# Mutating a nanobody against a DUF302 domain-containing protein

The starting design was a nanobody (VHH) of 120 residues, directed at a DUF302 domain-containing protein from Gammaproteobacteria. It could not be placed on the target with any confidence, so its initial contacts were unknown. All structures and effects on binding described here came from computational prediction, and none was measured in a laboratory.

Target sequence: MIYKKQTAKSVTTAFEAMQAAVKAHGFGVLHTYDFKQTLADKGFPLAHGCIVMEVCNPKQASEVLAMDMALNMALPCRVSIYEQDGTTWIGMVPPTEQLSLISGDERIAEAARGVEAAMKEMIDEAA

Starting design: EVQLVESGGGLVQPGGSLRLSCTTSTSISRVFLMGWYRQAPGKQRELVASIGSDLDTYYADSMKGRFTISRDNARNTVFLEMNNLTTEDTAVYYCNANVIKSGGQLEDYWGQGTQVTVSS

Modelled complex:
């Protein structure tokens, strides 16, 4: 259950577009890392680009953690930008999928749907 | 700590050209994405052009055909060649770099800015 869009942009250009989209939606980028370079630095080459962005809306994170601290194990939201078979993709495991593994509470499911809708818009705009 | 040093700004007449440069203190091989932003008085900072480690380039629509971004790996330097300048291009131009640190995290660095003034 993945949400992903292909893009004609390269990984670097898609990353730039994704940064802009995250900011435009009032989210922040907490951490970004280059998986290809990380593995190469450790002696394990990866042929394809792969950037992982951790994105967060602090107000929404605060609200869901107030409901159930166990949800921290699925936060912050992650978006990946990667190459596969000559194509660049921007994608995520949807927040609704991740948070439902931890909690069946409908209030949490409703909050997750709101975050997921915003993140789909960000991905659609960056692609 | 990564430092970015811009140079090449100045005063130029409309229709003129300038070449900006930005030199990094780190190996450019660790620079995932590098580019130029500008901010005119009273306006928000906007992307002008960028170049990735994969050599892919991006230009904002208003700069297409007038500006060229390039990189010189041996000198750890990125250049912005600006042609056919107009008064609308007057701004402080900032170099920006997303650098891959140990542990794989991308960190964002900015230069202090260089002034470009287009005036007759």
């Amino acid at each position: 259950m993945i949400y992903k869009k292909q893009t004609a942009k390269s990984v670097t250009t898609a990353f730039e577009a994704m940064q802009a989209a995250v900011k435009a939606h009032g989210f922040g980028v907490l951490h970004t890392y280059d998986f290809k370079q990380t593995l190469a630095d450790k002696g394990f080459p990866l042929a394809h680009g792969c950037i992982v962005m951790e994105v967060c809306n602090p107000k929404q994170a605060s609200e869901v953690l107030a409901m159930d601290m166990a949800l921290n194990m699925a936060l912050p939201c992650r978006v990946s930008i990667y190459e596969q078979d000559g194509t660049t993709w921007i994608g995520m495991v949807p927040p609704t999928e991740q948070l439902s593994l931890i909690s069946g509470d409908e209030r949490i499911a409703e909050a997750a749907r709101g975050v997921e809708a915003a993140m789909k818009e960000m991905i659609d705009e960056a692609a | 700590e990564v430092q970015l040093v811009e140079s090449g700004g100045g005063l130029v007449q409309p229709g003129g050209s300038l070449r900006l440069s930005c030199t990094t203190s780190t190996s450019i091989s660790r620079v995932f994405l590098m580019g130029w932003y500008r901010q005119a008085p009273g306006k928000q900072r906007e992307l002008v052009a960028s170049i990735g480690s994969d050599l892919d380039t991006y230009y904002a629509d208003s700069m297409k055909g007038r500006f060229t971004i390039s990189r010189d790996n041996a000198r750890n330097t990125v250049f912005l060649e600006m042609n056919n300048l107009t008064t609308e291009d007057t701004a402080v131009y900032y170099c920006n770099a997303n650098v891959i640190k140990s542990g794989g995290q991308l960190e964002d660095y900015w230069g202090q800015g260089t002034q470009v003034t287009v005036s007759s």

Residues are numbered sequentially along each chain, without an antibody numbering scheme. Each mutant was made from the best design so far and compared with it.

## R30N/D56T

The R30N/D56T pair was expected to lower affinity for the target. It removed a positive charge from the binder's CDR1 and a negative charge from CDR2, leaving neutral polar side chains at both sites. Neither design had a reliable pose, so the loss could not be traced to a contact or to either mutation alone.

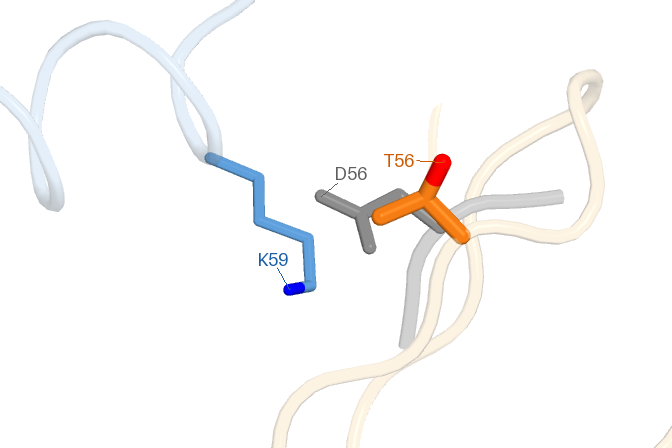
D56T near target Lys59, with the old binder laid onto the new pose; in all close-ups the old side chain is gray, the new one orange and target residues blue. Only one of the repeated predictions is pictured each time, with dashes for its possible hydrogen bonds; the text counts only contacts that most of the models share.

## L106S

The prediction for L106S suggested poorer binding. A hydrophobic leucine in CDR3 became a small, polar serine. Less nonpolar surface may have been available for burial, but the binder's placement remained too uncertain to show this.

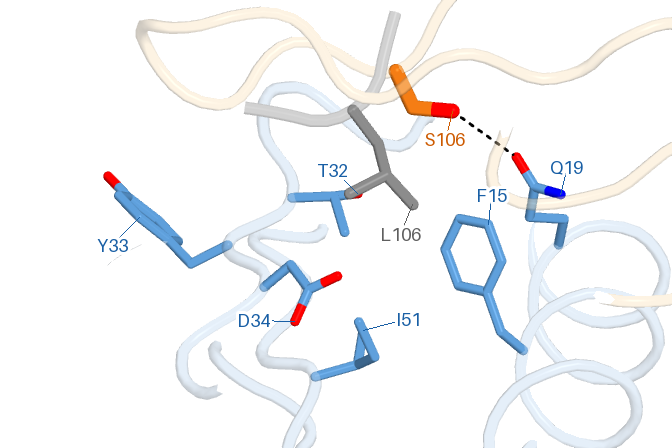
L106S with target Phe15, Gln19, Thr32, Tyr33, Asp34 and Ile51.

## L55G

With L55G in place, predicted binding was weaker than for the starting design. Glycine removed a side chain from CDR2 and would be expected to loosen the loop. No dependable interface emerged to explain the result.

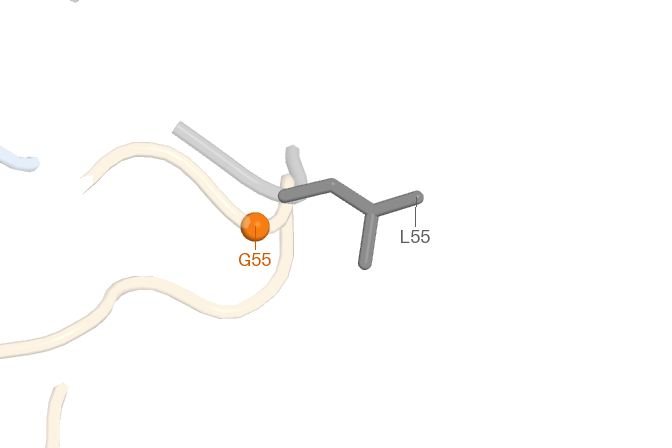
L55G, with no target residue close enough to be drawn.

## S53D/I100L

Bearing the S53D/I100L mutations, the binder was predicted to bind less strongly. The first added a negative charge to CDR2, and the second shifted the branch point of a hydrophobic side chain in CDR3. The pose was still unresolved, and their effects could not be separated.

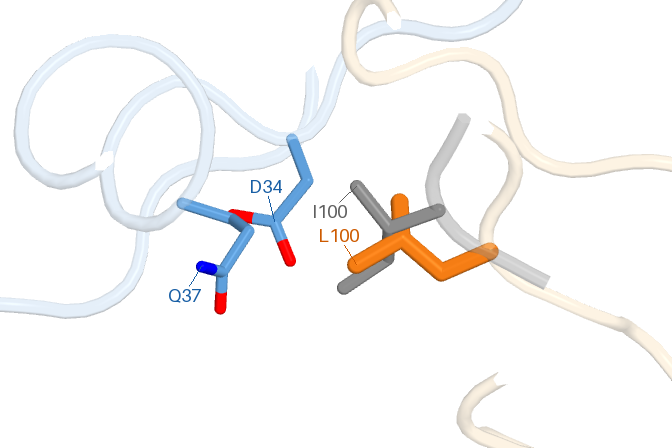
I100L with target Asp34 and Gln37.

## D54G

Against the starting design, the D54G mutant lost on predicted affinity. It gave up a CDR2 carboxylate capable of accepting hydrogen bonds, although no partner could be identified without a trustworthy pose. The starting sequence remained the best design so far.

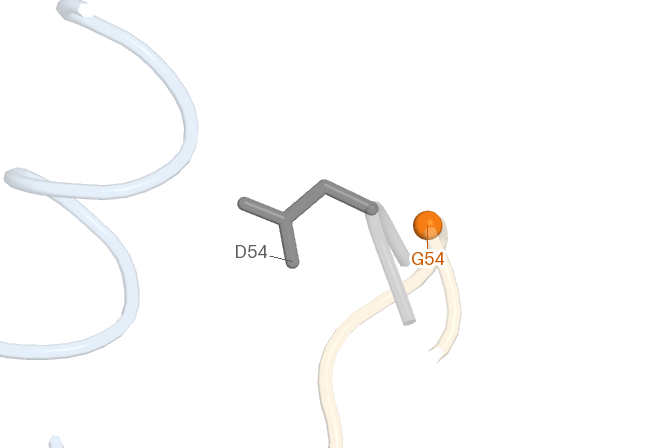
D54G, with the old binder laid onto the new pose and no target residue close enough to be drawn.

## Q105R

Q105R in CDR3 was expected to raise affinity for the target, and the binder now settled into a credible pose. Arg105 formed a hydrogen bond to target His31 and lay against His31 and Tyr33, both on a strand. A long, cationic side chain can rest along aromatic rings while donating a hydrogen bond, which plausibly suited this surface better than glutamine did. Q105R was carried forward.

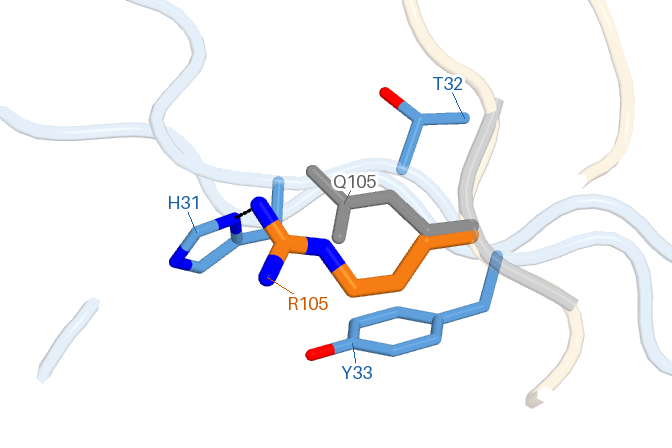
Q105R with target His31, Thr32 and Tyr33.

## D54Q/D56P

Modelling D54Q/D56P suggested far poorer binding than for the Q105R design. In that design, binder Asp54 had hydrogen-bonded to target Ser10 and Thr12, and Asp56 to Ser10 and Thr13, where a target loop leads into a helix. The mutant could no longer be placed reliably.

Glutamine is longer than aspartate and uncharged, while proline restricts the backbone, so either could have disturbed the fit of CDR2. The earlier result with D54G was consistent with a preference for aspartate at position 54.

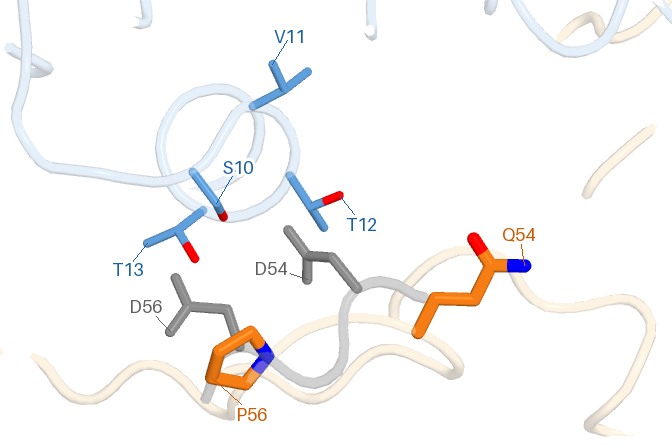
D54Q/D56P with target Ser10, Val11, Thr12 and Thr13.

## F32H

With F32H in place, computed binding was weaker than for the best design so far. Binder Phe32, in CDR1, had nestled against target Val11, Thr12 and Phe15 on the helix and Ile51 on a strand. With histidine, the pose became uncertain. Its smaller, more polar ring was probably a poorer match for this largely hydrophobic patch.

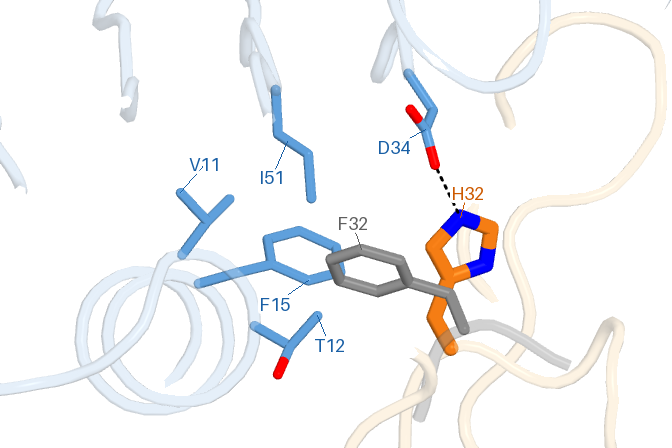
F32H with target Val11, Thr12, Phe15, Asp34 and Ile51.

## S53L/D56N

Carrying S53L/D56N, the binder was predicted to hold the target less strongly. In CDR2, Ser53 had only grazed target Thr12, whereas Asp56 had hydrogen-bonded to Ser10 and Thr13. The mutant had no well-defined placement. Leucine may have crowded the loop, or asparagine may have altered its polar interactions, but the pair did not distinguish these possibilities.

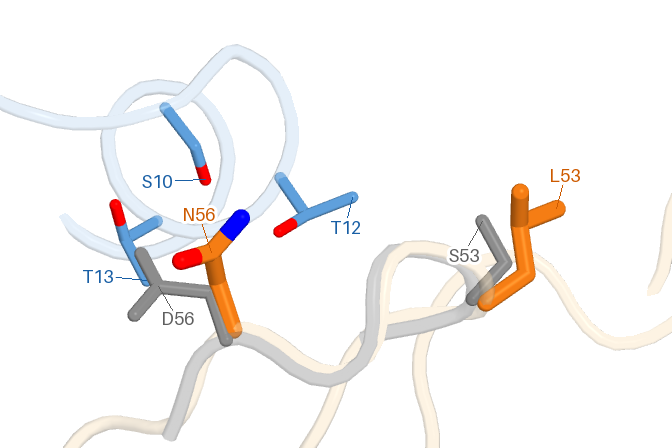
S53L/D56N with target Ser10, Thr12 and Thr13.

## R105K

Against the best design so far, the R105K mutant roughly tied on predicted affinity. Lysine kept the hydrogen bond to target His31 and the contact with His31 and Tyr33. Since both lysine and arginine outperformed glutamine, directly or by this comparison, the site appeared to favor a long, positively charged side chain of either kind. Arg105 was retained.

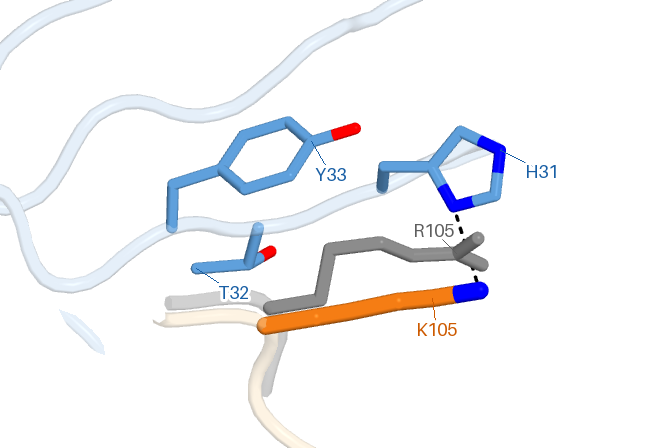
R105K with target His31, Thr32 and Tyr33.

## F32M/G103L

F32M/G103L was expected to lower affinity sharply. Binder Phe32 had occupied the patch around target Phe15 and Ile51, and Gly103 in CDR3 had brushed Tyr33 and Thr38. The mutant lost its defined pose. Methionine is hydrophobic but lacks a flat, rigid ring, and leucine adds bulk where there had been no side chain. Either could have contributed.

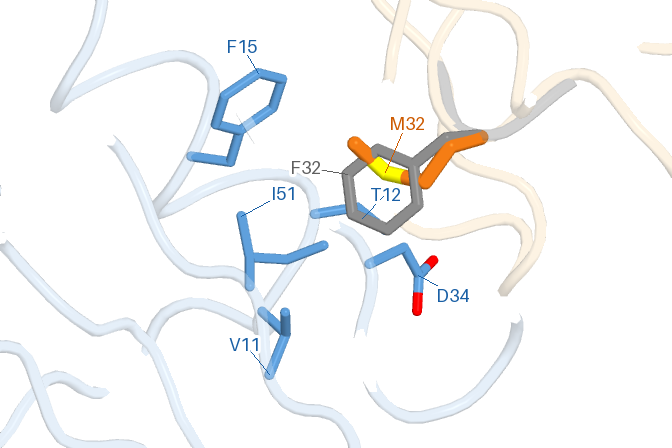
F32M with target Val11, Thr12, Phe15, Asp34 and Ile51.

## F32D

The prediction for F32D suggested much poorer binding, again without a reliable pose. The ring that had met target Val11, Thr12, Phe15 and Ile51 was replaced by a short, charged side chain, which is costly to bury among nonpolar groups. Aspartate fared worse than histidine had, supporting the inference that this site favored a large, hydrophobic ring.

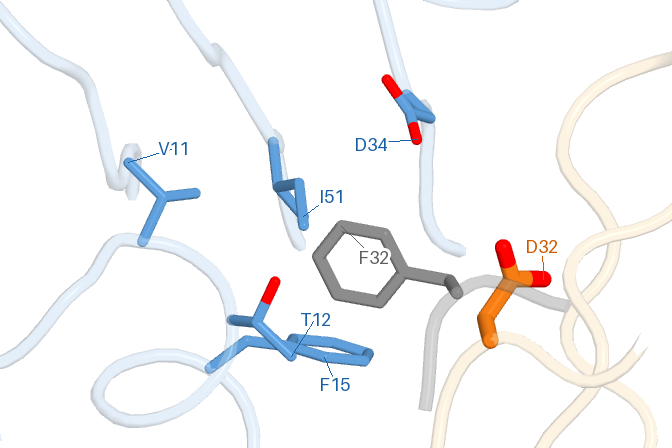
F32D with target Val11, Thr12, Phe15, Asp34 and Ile51.

## G104W

With G104W in place, modelled binding was far weaker than for the best design so far. Binder Gly104, in CDR3, had formed a main-chain hydrogen bond with the backbone of target Asp34, and the mutant could not be positioned with confidence. Tryptophan can in principle make the same bond, so its bulk or its narrower range of backbone angles was the likelier obstacle to a close approach.

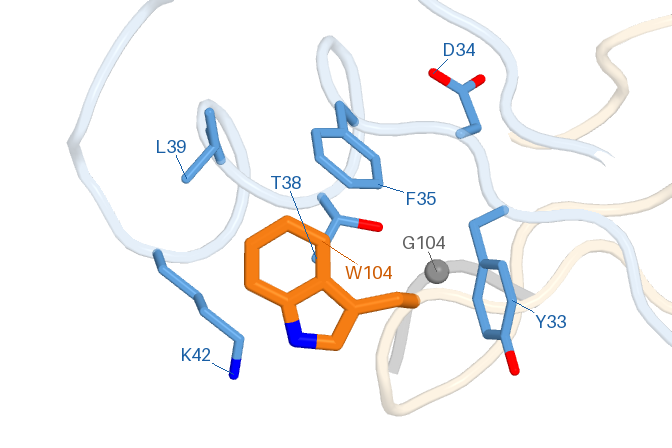
G104W with target Tyr33, Asp34, Phe35, Thr38, Leu39 and Lys42.

## L33M

Bearing the L33M mutation in CDR1, the binder was predicted to bind more strongly. Leu33 had rested against target Phe15 and Glu16, whereas Met33 met Thr12 on the same helix. New contacts also appeared between binder Arg30 and target Gln37, binder Asp56 and target Thr13, and binder Tyr58 and target Ala17.

The flexible, unbranched methionine may have allowed the binder to settle more closely, with the benefit spread across the interface. Q105R/L33M became the best design so far.

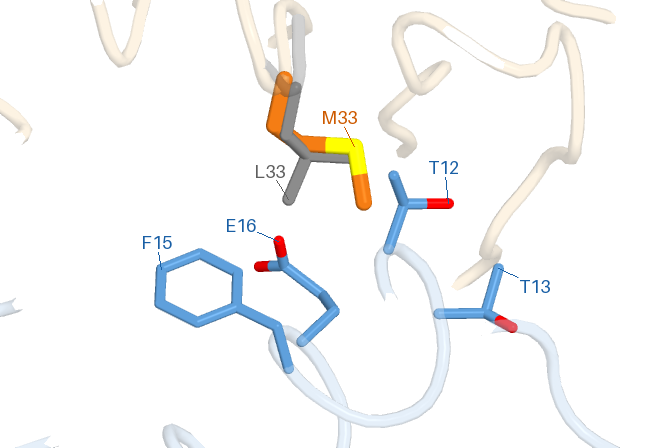
L33M with target Thr12, Thr13, Phe15 and Glu16.

## M33A/N98K

Against the Q105R/L33M design, the M33A/N98K mutant came out about level on predicted affinity. Ala33 made only glancing contact with target Thr12 and Glu16, while Lys98 in CDR3 lay against Phe15, as asparagine had. Binder Ser50 gained a contact with target Glu16, but binder Tyr37 lost its hydrogen bond to that residue and Leu47 lost contact with it. Binder Phe32 also drew away from target Val11.

The mutations may have offset one another, or both may have mattered little. The pair was not kept.

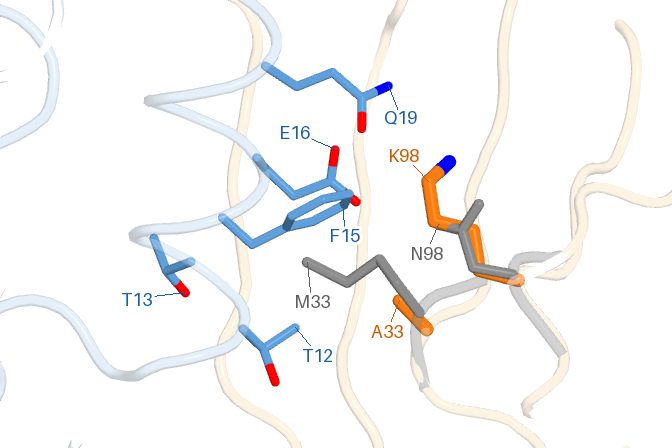
M33A/N98K with target Thr12, Thr13, Phe15, Glu16 and Gln19.

## D56G/N98K

D56G/N98K was expected to raise affinity over the Q105R/L33M design. Gly56 gave up the aspartate's hydrogen bonds to target Ser10 and Thr13 and only skimmed that region, while Lys98 maintained the contact with Phe15. Binder Asp54 gained hydrogen bonds to the backbone of target Val11 and Thr12, and Met33 now reached Phe15. Lost were the contacts of binder Phe32 with target Val11 and binder Leu106 with target Asp34, along with the hydrogen bond from binder Tyr37 to target Glu16.

Glycine may have given CDR2 the freedom to seat Asp54 against the start of the helix, where exposed backbone amides suit a carboxylate. Threonine, proline and asparagine, each tried at position 56 in a losing pair, would not offer that freedom. Lysine may also have covered the Phe15 ring better than asparagine. Neither mutation was tested alone, so the credit belonged to the pair, and both were kept.

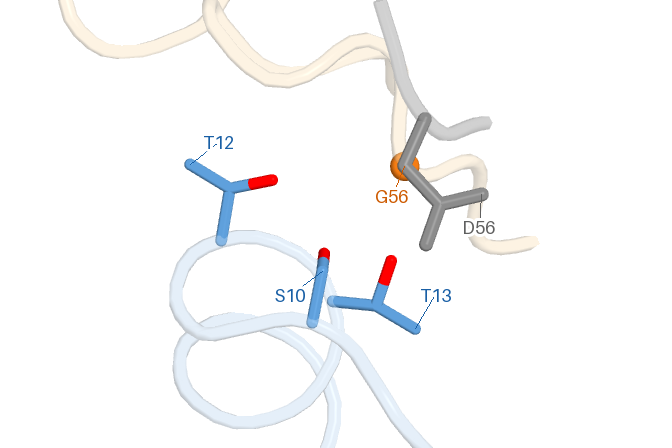
D56G with target Ser10, Thr12 and Thr13.

## The final design

The best design overall carried L33M/D56G/N98K/Q105R. It was predicted to bind far better than the starting design, and its interface was modelled with confidence.

Final design: EVQLVESGGGLVQPGGSLRLSCTTSTSISRVFMMGWYRQAPGKQRELVASIGSDLGTYYADSMKGRFTISRDNARNTVFLEMNNLTTEDTAVYYCNAKVIKSGGRLEDYWGQGTQVTVSS

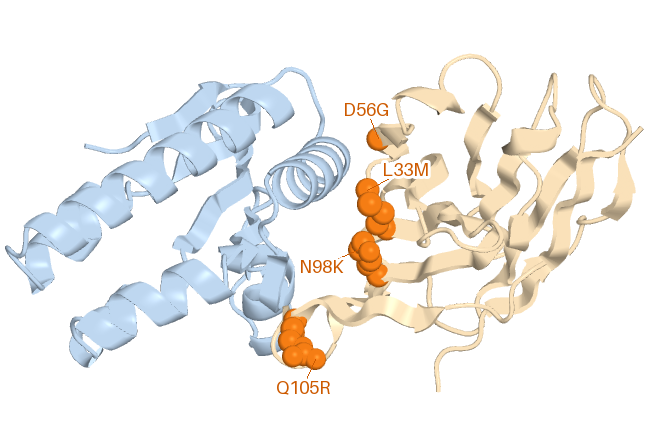
The whole final complex, with the target pale blue, the binder pale orange and the side chains that differ from the start as orange spheres.

## What the target wants from a binder

The predictions favored hydrophobic cover around target Phe15, supplied by binder Phe32, Met33, Leu106 and the Lys98 side chain. Phe32, which also reached Thr12 and Ile51, was preferred to every replacement tried. Methionine did better than leucine at position 33, although alanine was tolerated alongside Lys98.

Along the target strand from His31 to Asp34, the predictions favored arginine or lysine at binder position 105, lying against His31 and Tyr33. On either side, binder Gly104 and Leu106 paired their backbones with target Asp34 and Thr32, respectively. At the start of the target helix, the favored arrangement was binder Asp54 hydrogen-bonding to Ser10, Val11 and Thr12, with glycine at position 56 in a design that also held Lys98. A salt bridge from binder Arg30 to target Asp41 and contacts from binder Ile100 to target Asp34 and Gln37 extended the interface, though neither position was tested alone.

The changes most clearly disfavored by the predictions were a polar or charged residue at binder position 32 and a bulky one at position 104. Shortening Asp54, Leu55 or Leu106 was also unfavorable, on the weaker evidence of designs whose poses were uncertain.